Designing a minibinder for a putative AraC-family regulatory protein

The target is a putative AraC-family regulatory protein from Robiginitalea, possibly a single domain of it.

Target sequence: MTGKGKANSDLVRVFKQHLEQQFPVDGDHAPVQLRKPSDFARVLQVHVNHLNRALTAVTGKTTTEVLNERFVLEAKRLLWETDWKIANISWSLGFREANNFSAFFKRHTGVPPTVFRDRQKKAK

Starting binder sequence: GVEEIAREYFEEVREEKERKGEKNPDRITGYEFFEFLRYLKEEKGISVTKAQYRALFEIMQKADPETNSLPAEEAVRKFMEVFRKQ

The two are predicted to dock like this:
């Protein structure tokens, strides 16, 4: 039994709790505030390199990869479930510029947010 | 008061946009508006309620579709209308 393995698992569990507490995004609450690995390192009171090593050891993914996957999942939900303008989705997810959100979304899904939403309408 | 805080904050936003050469320095985007709400909470200890936040979110949802922003004077006015009523 390794104390390092349990410590890593505990850190990852608390990281995921902080991440998931921000979701689901809705119009009743402040935009997402914890977006970057450093934001989580700060609230967890660990160095960002320590957090990344723990996440890699437990999940096989970097902190950035875990975060990007969760933000893409939420973006897809908002595009599917709401009629919000892309700008409002962008700001709600903590992006200063709607263009940056659109580029992020396209990079991770292959299509712009508007195209993704239009395809969802056709699939209904 | 809170109105003066809002006016001063948005004036600083305008000045920053002008220094950076950004378009529409006299307008407030949703991002800037919600960053103001964060500033109020963190620096002044003033929080809005869920109902107030929802009302402000809906205002930004209906903002000018070409710029997705409001004139700064309108942003102050709409904020104060929502803030005072709830």
């Amino acid at each position: 039994m390794t104390g390092k393995g349990k410590a890593n698992s505990d850190l990852v569990r608390v990281f995921k709790q902080h991440l998931e507490q921000q979701f689901p995004v809705d119009g009743d609450h402040a935009p997402v505030q914890l977006r970057k690995p450093s934001d989580f390192a700060r609230v967890l009171q660990v160095h960002v390199n320590h957090l990344n090593r723990a996440l890699t050891a437990v999940t096989g993914k970097t902190t950035t990869e875990v975060l990007n996957e969760r933000f893409v999942l939420e973006a897809k939900r908002l595009l599917w479930e709401t009629d919000w303008k892309i700008a409002n989705i962008s700001w709600s997810l903590g992006f200063r510029e709607a263009n940056n959100f659109s580029a992020f979304f396209k990079r991770h899904t292959g299509v712009p947010p508007t195209v993704f939403r239009d395809r969802q309408k056709k699939a209904k | 008061g809170v109105e003066e805080i809002a006016r001063e904050y948005f004036e600083e936003v305008r000045e920053e946009k002008e220094r950076k050469g950004e378009k529409n320095p006299d307008r407030i985007t949703g991002y800037e508006f919600f960053e103001f709400l964060r500033y109020l909470k963190e620096e002044k200890g003033i929080s809005v309620t869920k109902a107030q936040y929802r009302a402000l979110f809906e205002i930004m949802q209906k903002a000018d579709p070409e710029t997705n922003s409001l004139p700064a004077e309108e942003a102050v006015r709409k904020f104060m209308e929502v803030f005072r009523k709830q």

Every structure and every verdict on binding here comes from computation, and none from measurement.

1. The first candidate carries Ile5Leu in the binder's first helix, where the isoleucine makes no lasting contact with the target. Introduced into this binder, the swap is predicted to be neutral for binding. Leucine also stays clear of the target and is similar in size and hydrophobicity, which probably explains the indifference. The starting design remains the baseline, the best design so far.

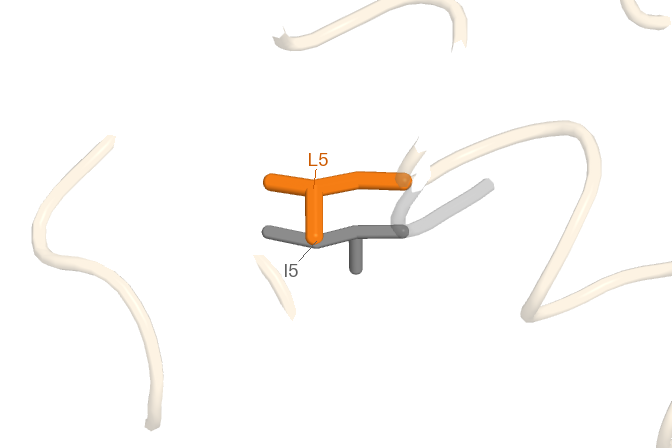
Ile5Leu, with no target residue near enough to draw; close-ups show the old side chain in gray, the new one in orange and target residues in blue. Only one of the repeated predictions is pictured each time, with dashes for its possible hydrogen bonds; the description keeps to bonds found in a majority of the models.

2. Ile5Leu now comes with Lys62Asn in the third helix, and neither original residue steadily touches the target. The pair is predicted to make the binder bind better. Neither new residue engages the target, so contacts do not explain the gain. Since Ile5Leu alone was neutral, the comparison points to Lys62Asn, although it is never tested without Leu5. Both swaps enter the baseline.

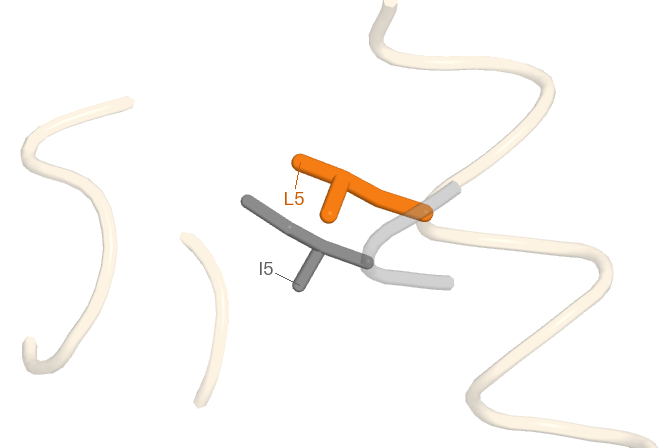
The Ile5Leu swap of this pair, with no target residue within drawing range.

3. Met60Ser changes a third-helix residue that grazes the target's Lys85 and Asn88. The variant is predicted to bind far worse, and no reliable complex emerges. Methionine's long, nonpolar side chain may fill space beside the target's Trp91, which it touched in the starting design, whereas serine is too short. Met60 stays.

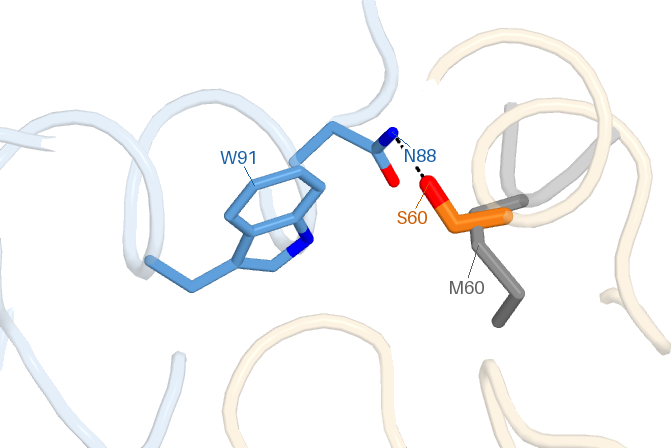
Met60Ser beside the target's Asn88 and Trp91.

4. This candidate combines Glu22Asn and Tyr53Glu. The binder's Glu22, in a loop, brushes the target's Arg96; its Tyr53, in the third helix, lies along the target loop from Gly27 to Ala30 and hydrogen-bonds to the His29 backbone. In this variant, the predicted association is much weaker than in the baseline, with no dependable placement. Losing a ring and putting negative charge near the target's Asp28 could both hurt, but the two swaps cannot be judged separately. Neither is kept.

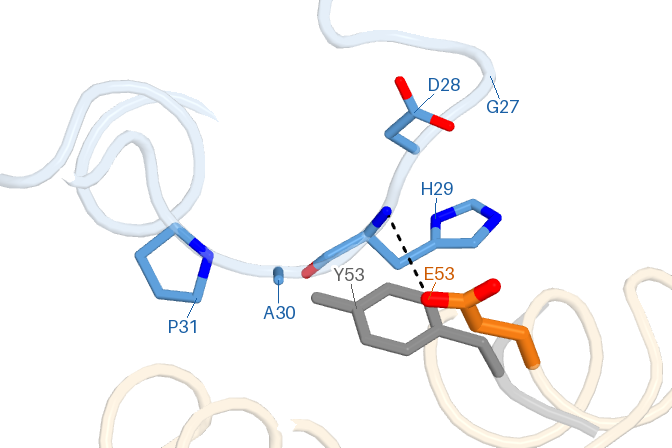
Tyr53Glu with the target's Gly27, Asp28, His29, Ala30 and Pro31.

5. Asp64Leu alters a binder loop residue in light contact with the target's Lys85. Introduced here, it is a predicted setback for binding. Leucine still grazes the lysine, so the likely loss is the attraction between opposite charges, which acts even without close contact. The baseline keeps Asp64.

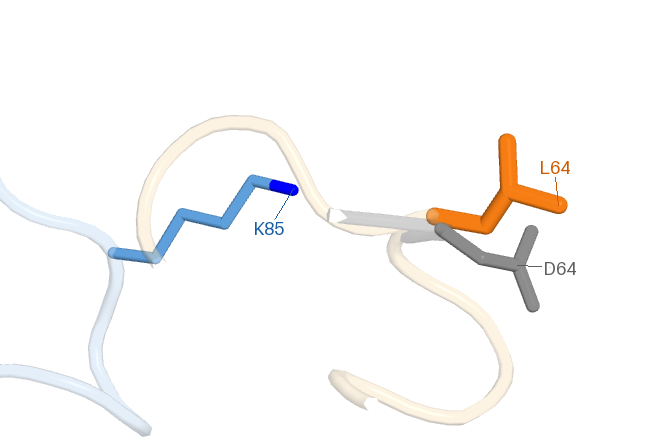
Asp64Leu next to the target's Lys85.

6. Asp64Trp replaces the same aspartate at the edge of the target's Lys85. The swap is expected to make the binder bind far worse, and the complex becomes uncertain. Like leucine, tryptophan removes the negative charge, and its bulk may also distort the loop. It is discarded.

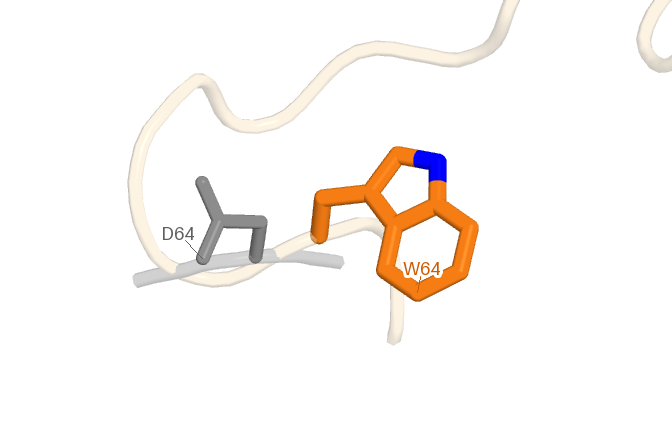
Asp64Trp, with no target residue close enough to show.

7. Phe57Ser changes a third-helix residue that rests against the target's Gly27, Trp84 and Asn88. The variant is predicted to bind much more weakly and finds no convincing position on the target. The phenyl ring spans the target's loop and a neighbouring helix, and serine probably leaves a hollow between them. Phe57 is retained.

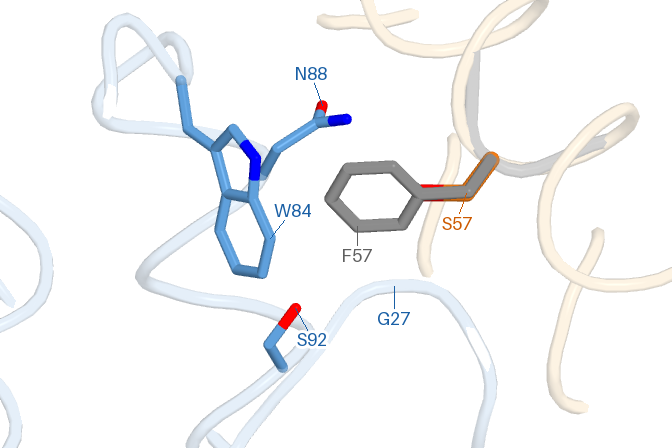
Phe57Ser, overlaid on the earlier design's pose, with the target's Gly27, Trp84, Asn88 and Ser92.

8. Tyr31Met acts on the second helix, where the tyrosine leans on the target's Trp91, Phe95 and Arg96. In this variant, the computed interaction is far weaker than in the baseline, and the binder cannot be placed with confidence. Methionine is hydrophobic but flexible, and two aromatic residues and an arginine plausibly prefer a flat ring as their partner. The baseline is unchanged.

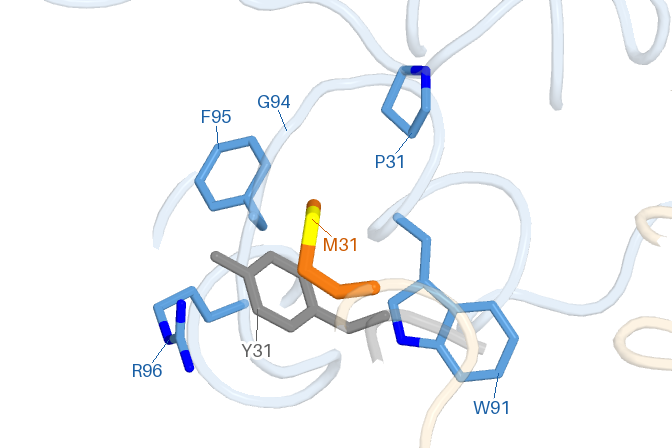
Tyr31Met among the target's Pro31, Trp91, Gly94, Phe95 and Arg96.

9. Tyr53Phe and Arg54Lys arrive together in the third helix. The tyrosine covers the target's Gly27 to Ala30 and hydrogen-bonds to the His29 backbone, while the arginine touches Gly27. Introduced jointly, they are a large predicted setback, leaving no trustworthy complex. Both look conservative, yet one removes a hydroxyl and the other a flat guanidinium group able to make several hydrogen bonds. Either loss could matter, and both swaps are dropped.

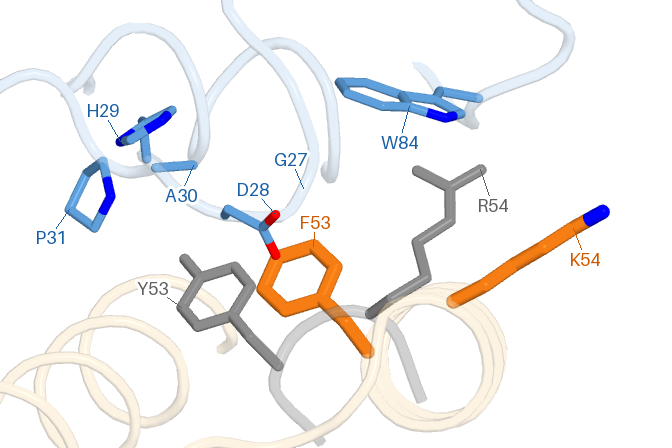
Tyr53Phe and Arg54Lys with the target's Gly27 to Pro31 and Trp84.

10. Arg54Gln changes only the arginine that lies against the target's Gly27. It is predicted to make the binder bind worse. Glutamine touches the target's Asp28 instead, and the binder's Arg38 gains a hydrogen bond to the target's Gln33. Arg54 formed a salt bridge with Asp28 in the starting design, so its reach and charge together may suit this acidic loop. Arg54 stays.

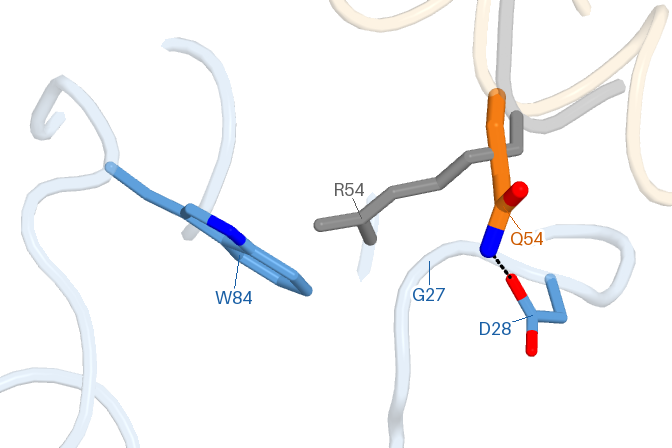
Arg54Gln near the target's Gly27, Asp28 and Trp84.

11. Asn24Phe changes a binder loop residue with no persistent target contact. The variant is predicted to bind about as well as the baseline. The phenylalanine finds no partner on the target either, so the added hydrophobic surface apparently contributes nothing. It is not carried forward.

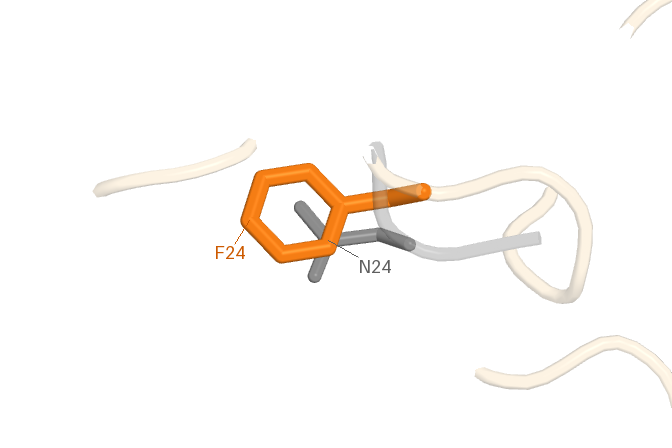
Asn24Phe, with no target residue near enough to appear.

12. Val48Gln falls in the loop before the third helix, where valine makes no regular contact with the target. In this variant, the predicted association is far stronger than in the baseline. Glutamine does not engage the target, but contacts shift elsewhere. The binder's Arg54 gains hydrogen bonds to the backbone of the target's Asp26 and Gly27. Meanwhile the binder's Tyr53 loses its Gly27 contact and its hydrogen bond to His29, and its Gln61 loses one to Asp83. The swap may reseat the third helix, though the contacts do not settle why that helps. This candidate becomes the baseline.

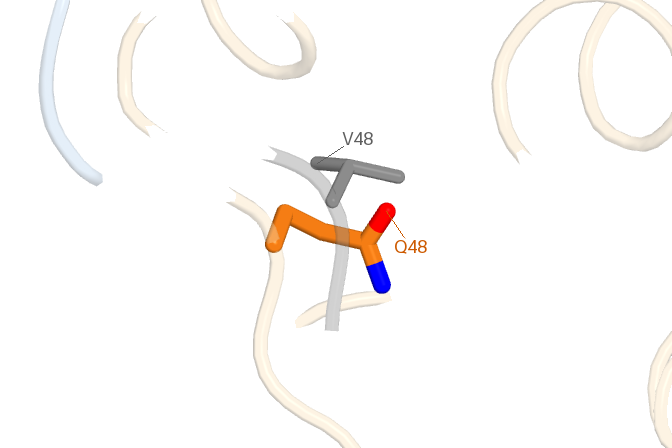
Val48Gln, with no target residue within drawing distance.

13. Gly30Glu adds a side chain in the second helix, where glycine just reaches the target's Trp91. Introduced into this binder, it is a severe predicted setback, with no credible bound arrangement. Glycine probably allows a close approach to the tryptophan, leaving little room for a long, charged group. Gly30 is kept.

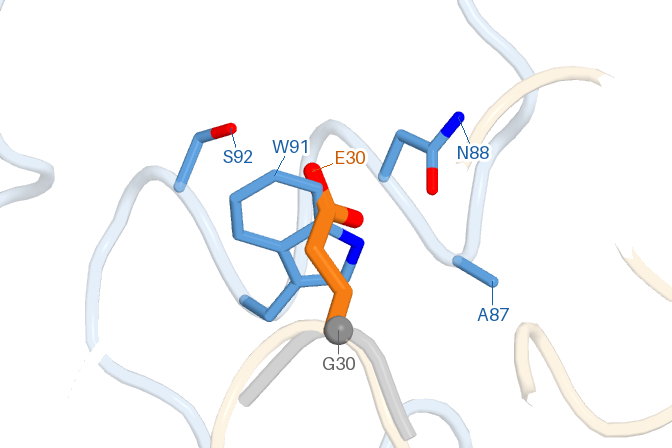
Gly30Glu, overlaid on the earlier design's pose, with the target's Ala87, Asn88, Trp91 and Ser92.

14. Asn68Asp alters a binder loop residue that sits against the target's Ala87. The swap is predicted to make the binder bind better. Aspartate keeps that contact and adds a salt bridge to the target's Lys85, while the binder's Gln61 regains its hydrogen bond to the Asp83 backbone. The likely benefit is a complementary charge with almost no change of shape. Asp68 joins the baseline.

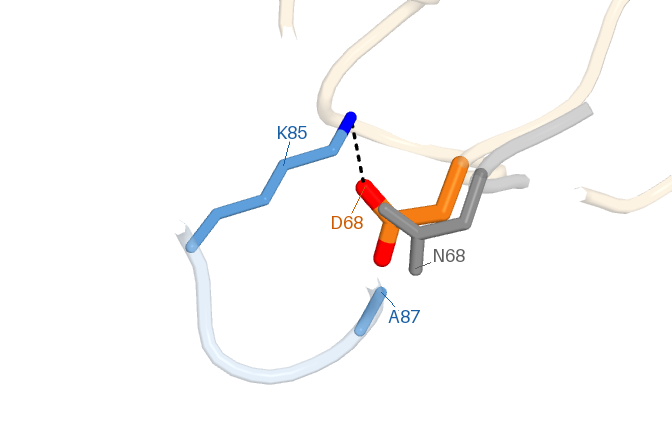
Asn68Asp with the target's Lys85 and Ala87.

15. Gly30Ala and Glu42Gly both change the second helix, at residues that lightly touch the target's Trp91 and Gln33, respectively. The variant is predicted to bind far worse, and its placement is unreliable. Even a methyl group may crowd Trp91, consistent with Gly30Glu, but a new glycine could also loosen the helix. The cause remains unresolved, and neither swap is adopted.

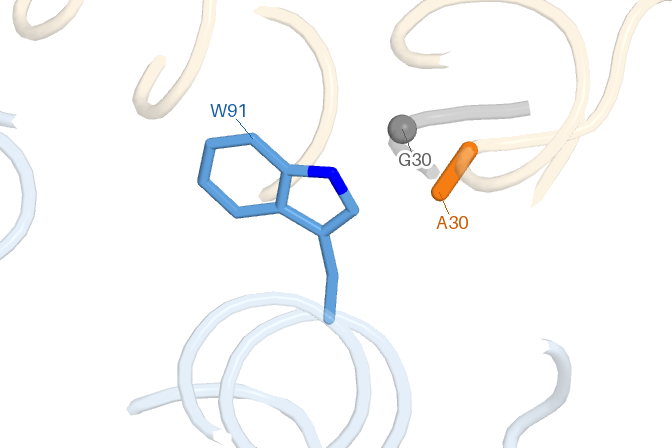
Gly30Ala beside the target's Trp91.

16. Gln61Ile replaces a third-helix residue that touches the target's Trp84 and hydrogen-bonds to Asn88 and the backbone of Asp83 and Lys85. In this variant, the modelled interaction is much weaker than in the baseline. Isoleucine contacts Trp84, Asn88 and Trp91, but its side chain cannot hydrogen-bond. The binder's Tyr31, Lys50 and Arg54 each lose a contact, its Phe57 gains one with the target's Pro31, and its Arg38 nears the target's like-charged Arg42. The amide therefore seems to hold the interface in register. Gln61 stays.

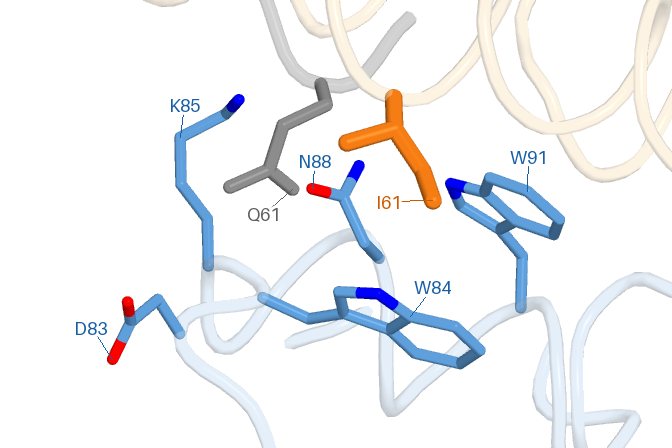
Gln61Ile with the target's Asp83, Trp84, Lys85, Asn88 and Trp91.

17. Ala63Val enlarges a binder loop residue whose backbone hydrogen-bonds to the target's Lys85. Introduced here, it is a major predicted setback. The hydrogen bond survives, so the contacts offer no explanation; perhaps the branched side chain strains the loop. The baseline retains Ala63.

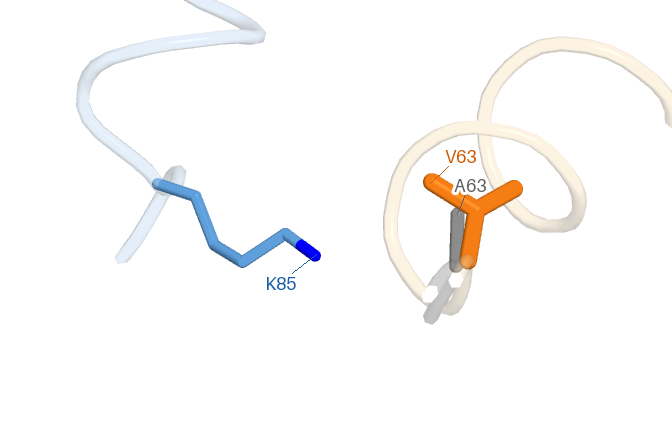
Ala63Val next to the target's Lys85.

18. This candidate pairs Phe34Tyr with Phe57Asp. The binder's Phe34, in the second helix, meets the target's Pro31 and Trp91. Its Phe57 now touches Gly27, Trp84, Asn88 and Trp91, with a backbone hydrogen bond to Asn88. The swaps are expected to make the binder bind far worse, and no clear complex forms. A charge between two tryptophans is a plausible cause, given the earlier cost of losing this ring, but Phe34Tyr has no separate test. Both are set aside.

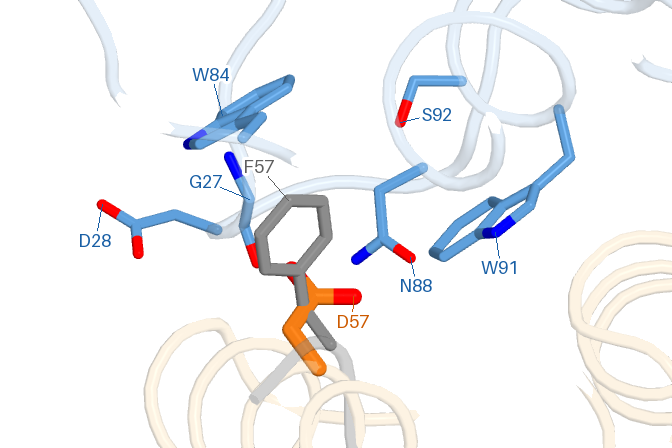
Phe57Asp, overlaid on the earlier design's pose, with the target's Gly27, Asp28, Trp84, Asn88, Trp91 and Ser92.

19. Phe57Thr changes that phenylalanine alone, at its seat among the target's Gly27, Trp84, Asn88 and Trp91. The variant is predicted to bind far worse, again without a dependable placement. Like serine and aspartate, threonine is small and polar, which suggests that the site needs a large hydrophobic surface. The baseline stands.

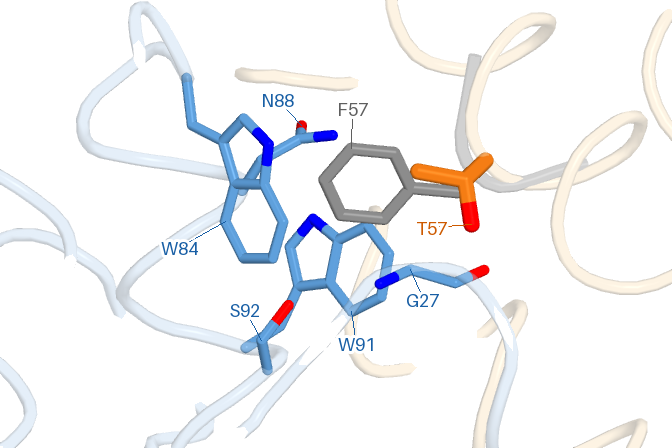
Phe57Thr, overlaid on the earlier design's pose, with the target's Gly27, Trp84, Asn88, Trp91 and Ser92.

The best design overall is candidate 14, carrying Ile5Leu, Val48Gln, Lys62Asn and Asn68Asp. Its interface is modelled with confidence, and it is predicted to bind far better than the starting design.

Final binder sequence: GVEELAREYFEEVREEKERKGEKNPDRITGYEFFEFLRYLKEEKGISQTKAQYRALFEIMQNADPETDSLPAEEAVRKFMEVFRKQ

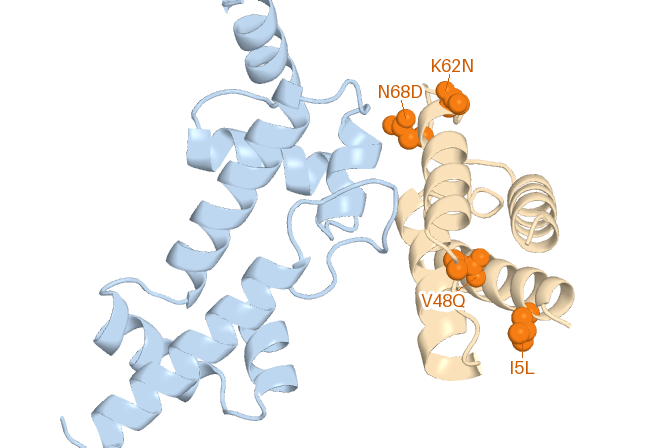
The whole final complex, with the target in pale blue, the binder in pale orange and the side chains that differ from the start as orange spheres.

The predictions favor a binder that covers the target's Trp84, Trp91 and Phe95 with large side chains: aromatic rings at binder positions 31 and 57, supported by Met60 and Phe34. Along the target loop from Gly27 to Ala30, they favor the binder's Arg54, which pairs with Asp28, and Tyr53, although that tyrosine and Phe34 are only ever changed alongside other residues. The target's Asp83, Lys85 and Asn88 call for polar partners: a hydrogen-bonding glutamine at binder position 61 and aspartates at 64 and 68 near the lysine. Away from direct contact, the predictions prefer Gln48 and, in the company of Leu5, Asn62.

They argue against shrinking the binder's Phe57 or Met60, removing the ring of Tyr31, putting hydrophobic side chains at positions 61 or 64, and adding bulk at Gly30 or Ala63.